# Nanobody substitutions against adenylyl-sulfate kinase

The target was adenylyl-sulfate kinase from Gammaproteobacteria.

Target sequence: MQTSVIPHIFPSELATSKSSGKIIWLYGLSGAGKSTIAQEAQLILKSYKKSCFILDGDDLRTGLNSDLDFTEQGREENLRRAAEVAILLSRTCDVVICTFITPKLSYRELVEDIFENHNTQLACINTPLSECEKRDTKGLYKKARNGEVQYFTGISSPYDFPTDEAININTMNHTAYESAINLLKQCNLIL

Starting nanobody, numbered sequentially along the chain: QVQLVESGGGLVQAGGSLRLSCAASGFTGSIRRMAWYRQAPGKEREWVAAIRTGSGNTRYADSVKGRFTISRDNAKNTVYLQMNSLKPEDTAVYYCNVRERISPYEYEDYWGQGTQVTVSA

Backbone model:
Amino acid sequence: MQTSVIPHIFPSELATSKSSGKIIWLYGLSGAGKSTIAQEAQLILKSYKKSCFILDGDDLRTGLNSDLDFTEQGREENLRRAAEVAILLSRTCDVVICTFITPKLSYRELVEDIFENHNTQLACINTPLSECEKRDTKGLYKKARNGEVQYFTGISSPYDFPTDEAININTMNHTAYESAINLLKQCNLIL
Amino acid sequence: QVQLVESGGGLVQAGGSLRLSCAASGFTGSIRRMAWYRQAPGKEREWVAAIRTGSGNTRYADSVKGRFTISRDNAKNTVYLQMNSLKPEDTAVYYCNVRERISPYEYEDYWGQGTQVTVSA
């Protein structure tokens, strides 16, 4: 296994740390490309010497949030915990990117409220349901259609389309790199 | 009940300015976000600008950036839209929209009656 060694940071760069970093909350359907775009954004930010932590909803559900179900209450608590963790991470990272489905407008408002006094942007990875179903490499959409998975967003659980005022990242006909560049520009992190 | 009263609309020449206001009353919870929407004849209602009441953060539609400024008066629960460098395509009925937090996880949107803005060439 080859692993890269984390390079030493010069003391002057450490001394210029901010009071808080920027939080980007990516929402959208399962399979929309949230994690892939977050990973591309992280690589781009690294080239600008900005640290970036990716807080992935799927990862949280296997650990910190493994006690939570997919009912409305479970999803609300999942998002509340995730937002609070993102705030803590923003104290040490230049950018925190959160990848969570966040299917209802009310959930997006909850996240906005928790982030009220923090440097944040919410953005939708806006891949249509039909494309997400077509990609379905793990078979989760098929299982949801067959009733084998309950509370599945877009199938047996509602999904609210983003409003006009939301940052929308259209992924159709774009690479993950191009989508990540668009995201970072709209979040005023590059250019 | 929450009531939203828009004012400040009217007829103006292209290149001119108008200032819209929206006074909110009758709410019992906390107002979280105030916004302006507009609807031109034969078109869908579209978002124009928004302001978060806590942070003061503002957002604008691309078509109005640099020309319109949203602001609020905390003491009066009033939101303003300063519209400069107006163009004929800004002609629309402008609606105030306010989002109230009813409970920790519940939000309600309220709409005003609208105020007409007409920009002549």

Every structure and binding effect described here was computed, so however plausible they look, none is a measurement.

## The binder's CDR3 and CDR2 loops

Round 1 changed the binder's tyrosine 105 to phenylalanine. This CDR3 tyrosine lay against the target's Glu76 and Leu110, both in helices. The variant scored about level with the starting design, which remained the incumbent, the best design so far. Phe105 kept the Glu76 contact but no longer rested on Leu110. Since the two side chains differ only by a hydroxyl, that group apparently contributed little.

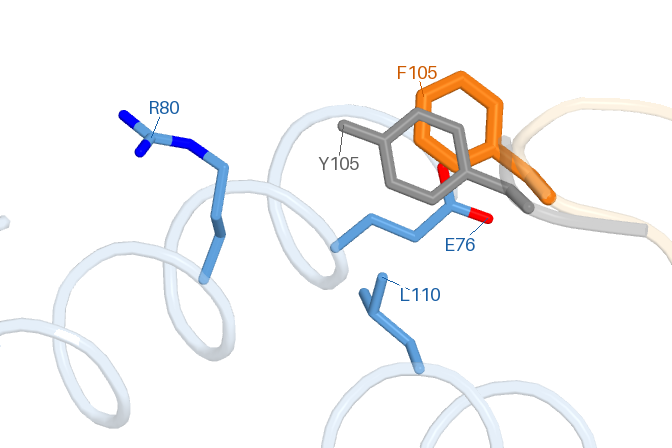
Tyrosine 105 to phenylalanine, with the old side chain in gray, the new one in orange and the target's Glu76, Arg80 and Leu110 in blue. In every panel, a dashed line is a polar contact in that particular model; a bond that most other predictions lack is treated as absent in the text.

Round 2 made three substitutions in the binder: threonine 53 to valine in CDR2, and isoleucine 102 to proline and glutamate 108 to lysine in CDR3. None of the original residues had a lasting contact with the target. Predicted binding was essentially unchanged, and the set was not kept. The replacements did not engage the target either. Each may have been harmless, although small opposing effects could also have cancelled.

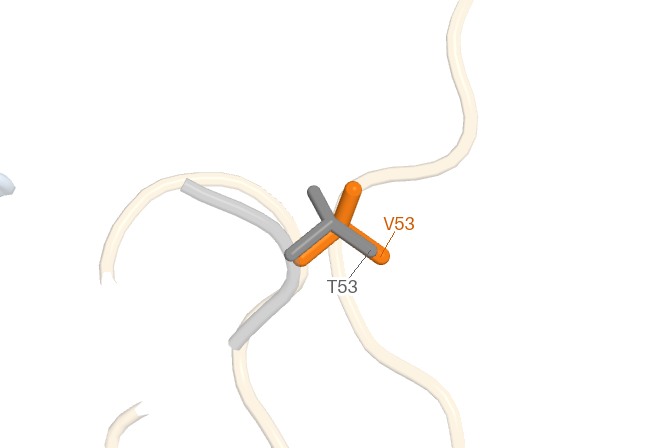
Threonine 53 to valine, with no target residue near enough to be drawn.

In round 3, the binder's glycine 54 was changed to asparagine. The glycine, in CDR2, only grazed the target's loop residues Glu116 and Asn117. This variant scored below the incumbent and was dropped. Asn54 hydrogen-bonded to the backbone of the target's Glu112 and leaned on Glu116, while the binder's Arg52 picked up a salt bridge to the target's Glu165. Those gains did not explain the result. Glycine can adopt backbone angles that are costly for other residues, so one possibility was that the loop needed that freedom.

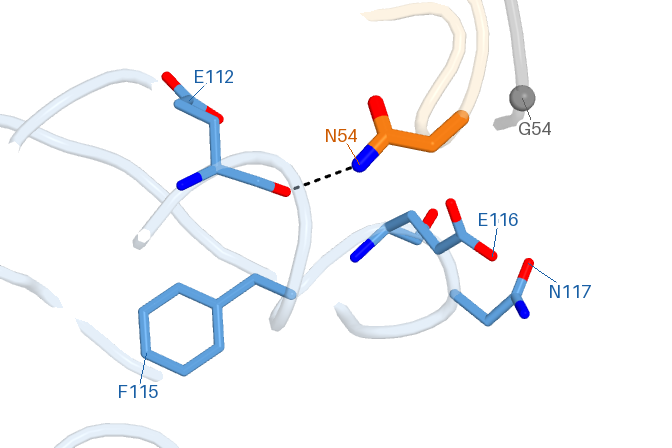
Glycine 54 to asparagine, shown with the target's Glu112, Phe115, Glu116 and Asn117.

Round 4 changed the neighboring serine 55 to asparagine. The serine had made only glancing contact with the target's Glu116. The modelled interface improved, and this variant became the incumbent. Asn55 formed a hydrogen bond to the backbone of the target's His118, and its own backbone bonded to that of Glu116. Target loops often leave backbone groups available for hydrogen bonding, and the longer amide side chain probably reached partners that serine could not.

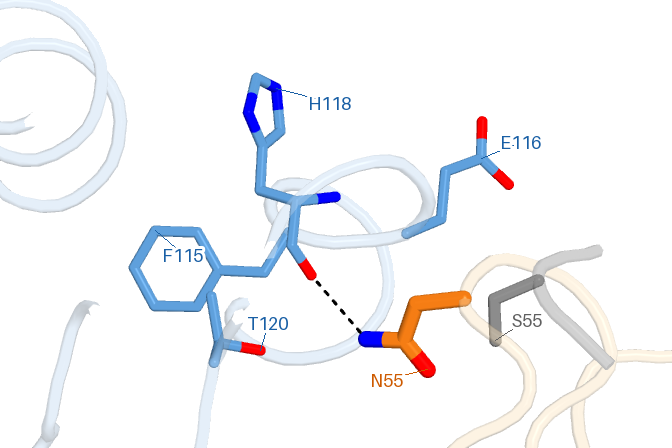
Serine 55 to asparagine, shown with the target's Phe115, Glu116, His118 and Thr120.

## The target's acidic face

Round 5 combined arginine 52 to proline, arginine 99 to lysine and tyrosine 105 to threonine. In the incumbent, CDR2's Arg52 formed salt bridges with the target's Glu109, Glu112 and Asp113, and also lay against Glu112. CDR3's Arg99 rested on Glu109 and paired with its charge, while Tyr105 covered the target's Glu76 and Leu110.

Predicted binding was far weaker, and the variant was discarded. No reliable bound arrangement emerged, so there were no new contacts to read. Proline would remove a positive charge from an acidic cluster and constrain the loop, which made it a reasonable suspect, but the three substitutions could not be judged separately.

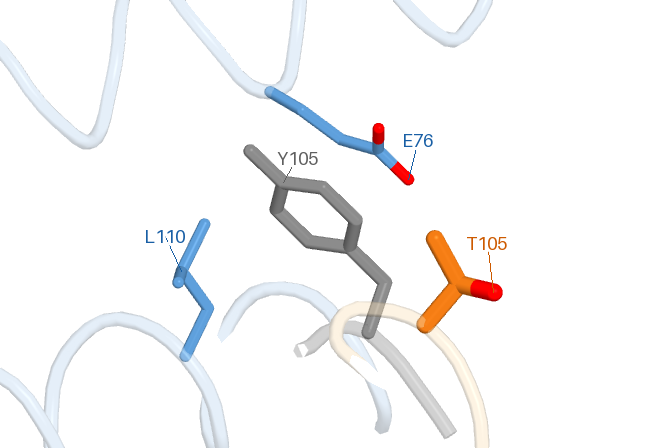
Tyrosine 105 to threonine, with the variant laid onto the earlier design's pose beside the target's Glu76 and Leu110.

Round 6 changed the binder's arginine 33 to glycine, alanine 50 to serine and tyrosine 107 to arginine. Arg33, in CDR1, made a salt bridge with the target's loop residue Glu165, which Ala50 in CDR2 just brushed. The binder's Tyr107, in CDR3, lay across the target's Glu109 and Asp113 and hydrogen-bonded to the latter.

The variant scored far below the incumbent and could not be placed on the target with confidence. Losing the salt bridge, the aromatic ring or both may have been responsible. Whatever the cause, a new arginine beside acidic residues did not rescue the combination.

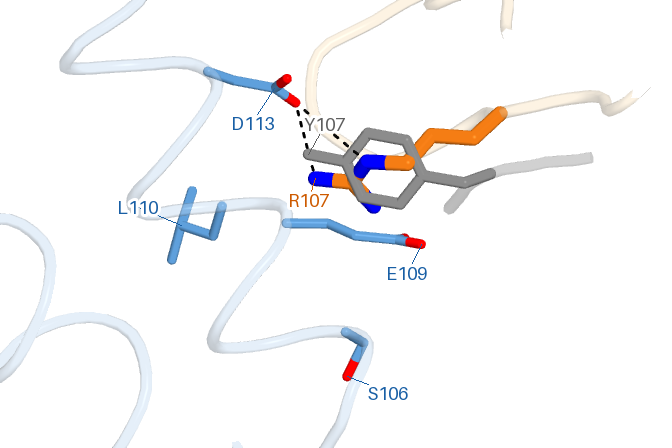
Tyrosine 107 to arginine, shown with the target's Ser106, Glu109, Leu110 and Asp113.

Round 7 changed only arginine 33 to lysine, keeping a positive charge on the binder residue that paired with the target's Glu165. The modelled interface deteriorated sharply, and the incumbent stayed. Lys33 still formed the salt bridge and also packed against Glu165, while the binder's Arg52 lost its bridge to the target's Asp113. These contacts hardly accounted for so large a drop. Arginine's flat guanidinium group offers more hydrogen-bonding directions than lysine's amine, and that geometry may have mattered as much as the charge.

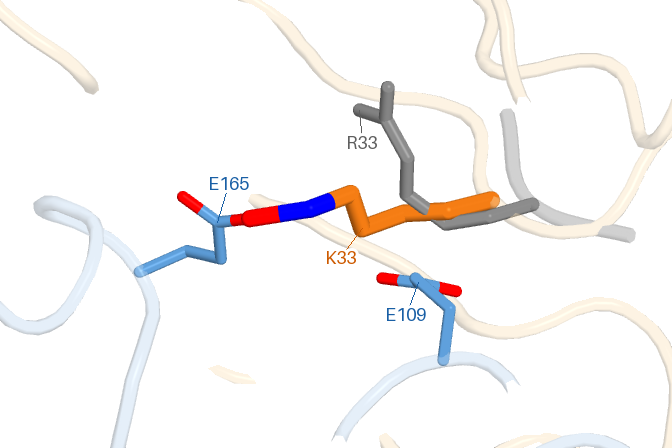
Arginine 33 to lysine, shown with the target's Glu109 and Glu165.

In round 8, the same arginine 33 was changed to asparagine, putting a short, neutral amide in place of Glu165's salt-bridge partner. This scored far below the incumbent too, and gave no trustworthy pose. Asparagine presumably lacked both the reach and the charge. Together with the lysine result, it suggested that this position called for arginine specifically.

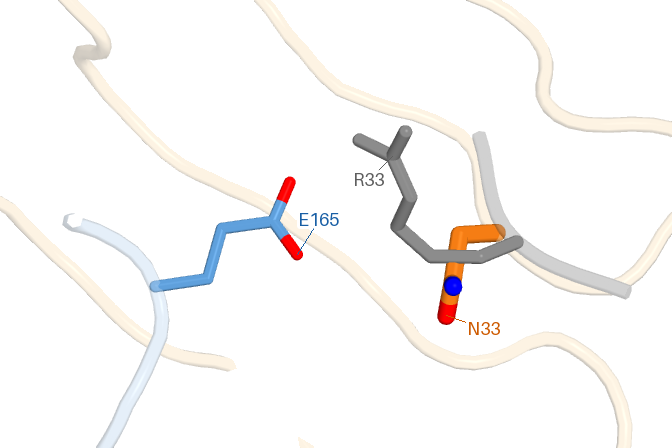
Arginine 33 to asparagine, shown with the target's Glu165.

Round 9 changed the binder's tyrosine 105 to arginine, replacing the ring that sat on the target's Glu76 and Leu110. Predicted binding stayed about the same, and the substitution was not adopted. Arg105 lay against Glu76 and formed a salt bridge with it, but gave up Leu110. Elsewhere, the binder's Arg32 settled against the target's Glu116, and Arg52 lost its bridge to Asp113.

The gains and losses may have balanced, or the new salt bridge may have been worth little, since charged groups pay to shed water. That the Arg52 bridge disappeared here with no net penalty also made it a poor explanation for round 7.

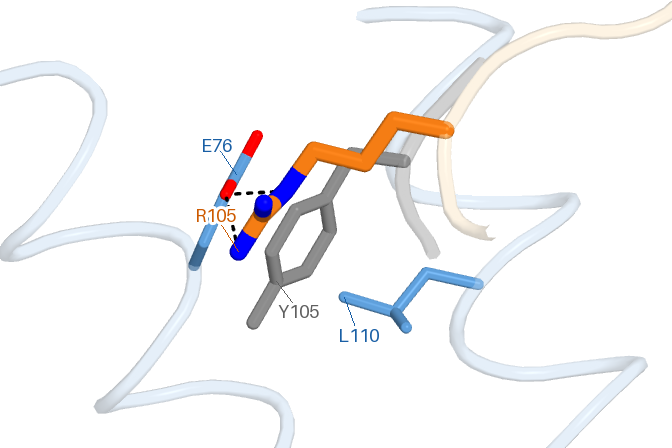
Tyrosine 105 to arginine, shown with the target's Glu76 and Leu110.

Round 10 changed the binder's tyrosine 107 to glutamate. Its ring had rested on the target's Glu109 and Asp113, with a hydrogen bond to Asp113. The result was much weaker predicted binding, with no dependable placement, and the incumbent stood. Glutamate would bring a negative charge up to those carboxylates while removing the ring and its hydroxyl donor. Repulsion was plausible, but the arginine-containing variant of round 6 had also fared badly, so loss of the tyrosine itself may have mattered in both.

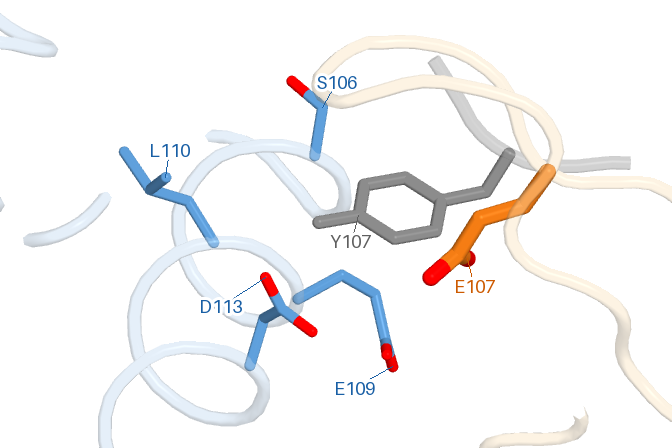
Tyrosine 107 to glutamate, shown with the target's Ser106, Glu109, Leu110 and Asp113.

Round 11 changed arginine 101 to asparagine in the binder's CDR3. In the incumbent, this arginine lay against the target's Asp113 and formed a salt bridge with it. The variant scored far below the incumbent and was set aside, its position on the target uncertain. A shorter, uncharged side chain probably could not replace that pairing, even though other binder residues also contacted Asp113.

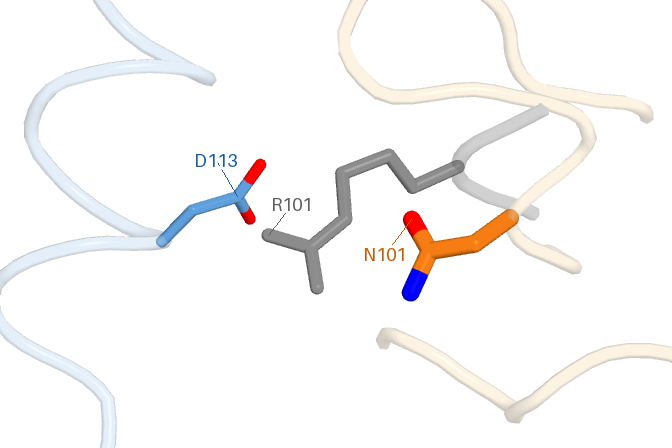
Arginine 101 to asparagine, shown with the target's Asp113.

## CDR3 around the target's Glu76 and Glu109

Round 12 changed three consecutive binder residues: serine 103 to alanine, proline 104 to arginine and tyrosine 105 to leucine. Ser103 had no persistent target contact, Pro104 only skimmed the target's Leu110, and Tyr105 lay on Glu76 and Leu110. Predicted binding was stronger, and all three substitutions joined Asn55 in the new incumbent.

Ala103 stayed clear of the target. Arg104 packed against Glu76 and made a salt bridge with it, although it also came near the like charge of the target's Arg80. Leu105 nestled among the target's Glu76, Ser106, Tyr107 and Leu110. The loop now offered charge pairing and nonpolar packing from separate positions, where Arg105 in round 9 had traded one contact for another. That division of labor was a plausible reason for the gain, but no substitution was tested alone, so the credit belonged to the set.

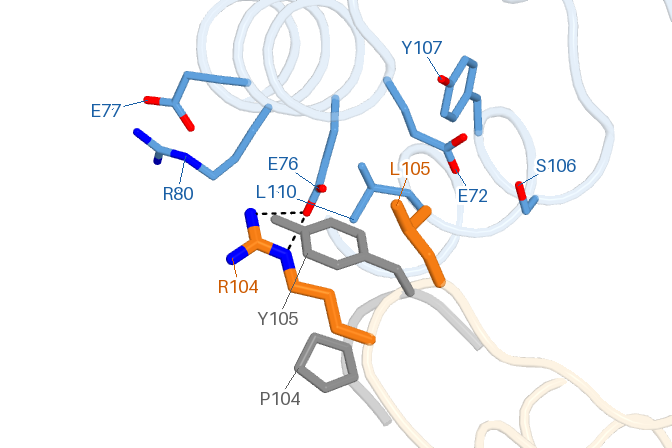
Tyrosine 105 to leucine and proline 104 to arginine, shown with the target's Glu72, Glu76, Glu77, Arg80, Ser106, Tyr107 and Leu110.

Round 13 changed the binder's arginine 99 to glycine, removing the side chain that packed and paired with the target's Glu109. The modelled interface deteriorated greatly, so the arginine was retained. Gly99 made no stable target contact. The binder's Asn55 also lost its hydrogen bond to the target's His118 backbone, and Leu105 slipped off Ser106. New contacts, from the binder's Arg32 to Asp113 and from Arg104 to Glu77, did not compensate. With changes spread across all three CDRs, Arg99 seemed to help position the whole binder as well as supplying a salt bridge.

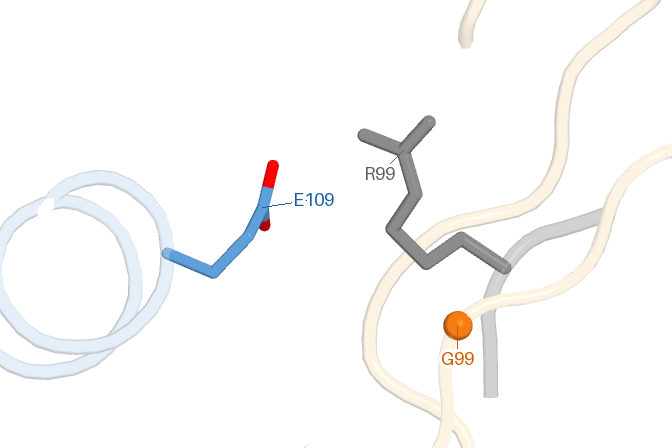
Arginine 99 to glycine, shown with the target's Glu109.

In round 14, the binder's glutamate 108, which had no steady partner on the target, was changed to lysine on its own. The variant scored about the same as the incumbent and was not carried forward. Lys108 found no partner either. Even against such an acidic surface, extra positive charge apparently did little from a position outside the contact area.

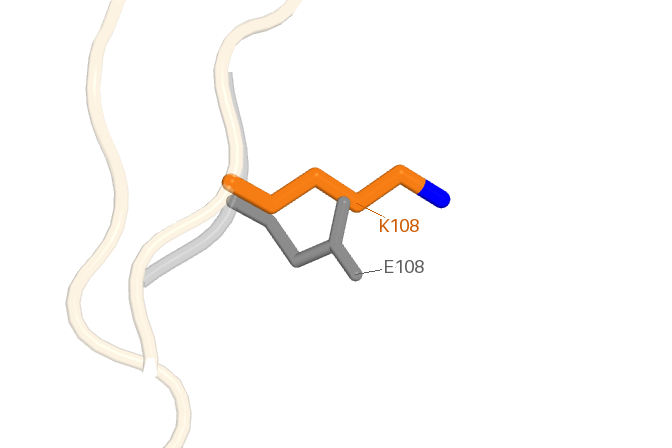
Glutamate 108 to lysine, with no target residue within drawing range.

## The margins of the interface

Round 15 changed the binder's threonine 53 to valine, this time alone. The threonine had no sustained contact with the target. The variant scored above the incumbent and replaced it. Val53 made only slight contact with the target's Glu116, and the binder's Arg104 stopped packing against Glu76, so the contacts offered no clear explanation.

Exchanging a hydroxyl for a methyl group at nearly the same size might have subtly favored the bound shape of CDR2. The same substitution had been part of the neutral set in round 2, where either its companions or the different background could have hidden a benefit.

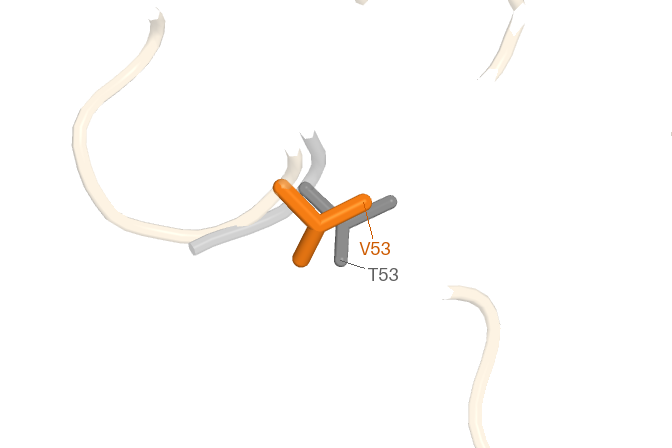
Threonine 53 to valine, with no target residue close enough to appear.

Round 16 combined arginine 33 to methionine, valine 53 to isoleucine and glycine 54 to tyrosine in the binder. Arg33 held the salt bridge to the target's Glu165, Val53 lightly touched Glu116, and Gly54 grazed Glu116 and Asn117. Predicted binding was far weaker, no convincing complex was found, and the incumbent remained. Methionine is long but uncharged, and tyrosine added bulk where even asparagine had scored lower. Either could have hurt, given the earlier single substitutions, while the effect of isoleucine remained unknown.

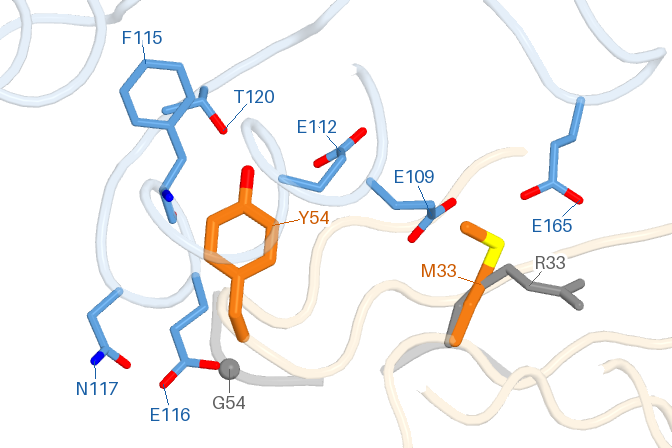
Glycine 54 to tyrosine and arginine 33 to methionine, with the variant laid onto the earlier design's pose beside the target's Glu109, Glu112, Phe115, Glu116, Asn117, Thr120 and Glu165.

Round 17 changed glutamate 108 to lysine in the binder that now carried Val53. The glutamate still made no regular contact with the target. The modelled interface neither improved nor deteriorated appreciably, and the incumbent was kept. Lys108 again had no target partner, supporting the inference that this position was indifferent to the sign of its charge.

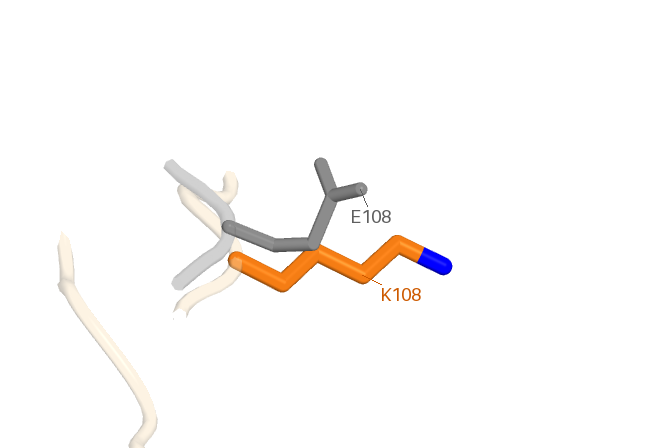
Glutamate 108 to lysine, with no target residue nearby to draw.

## The whole interface

The best design was the incumbent from round 15, which carried Val53, Asn55, Ala103, Arg104 and Leu105. It scored far above the starting nanobody, and its interface was predicted with confidence.

Final sequence: QVQLVESGGGLVQAGGSLRLSCAASGFTGSIRRMAWYRQAPGKEREWVAAIRVGNGNTRYADSVKGRFTISRDNAKNTVYLQMNSLKPEDTAVYYCNVRERIARLEYEDYWGQGTQVTVSA

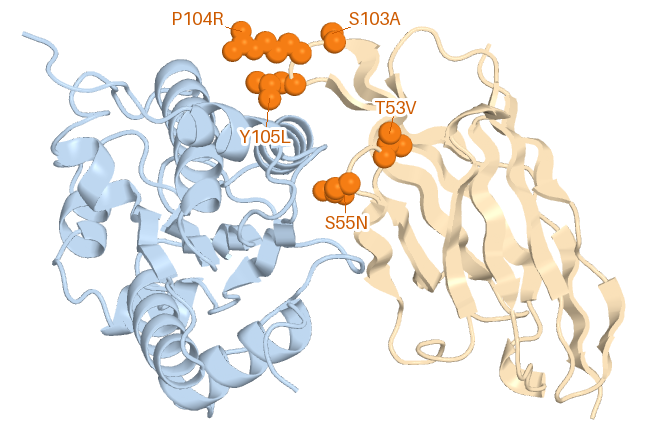
The final complex, with the target in pale blue, the binder in pale orange and the side chains that differ from the start as orange spheres.

Above all, the predictions favored arginines placed directly against the target's carboxylates. The firmest cases were the binder's Arg33 with Glu165, Arg99 with Glu109 and Arg101 with Asp113, where every single substitution tried greatly weakened predicted binding. The binder's Tyr107, which lay on the target's Ser106 and Glu109 and hydrogen-bonded to Asp113, was also worth preserving. Arg32 paired with the target's Asp113 and Glu116, and Arg52 with Glu109, though neither was tested alone.

Around that charged core, the models favored an amide at binder position 55, which in the final design bonded to the target's backbone at Phe115, Glu116 and His118, with glycine at 54 and valine at 53 beside it. Near the target's Glu76 and Leu110, they favored Ala103, Arg104 and Leu105 as a group, supplying a salt bridge next to nonpolar packing. Other binder contacts went untested: framework Trp47 on the target's Asp164 and Glu165, Asn57 on the Thr120 backbone, and Arg59 on Ile167 and the backbone of Glu165 and Ala166.

The predictions argued against shortening or neutralizing the core arginines, treating lysine as equivalent at binder position 33, putting an acid at 107 or adding a side chain at 54. Positive charge without a partner, as at binder position 108, brought no predicted benefit.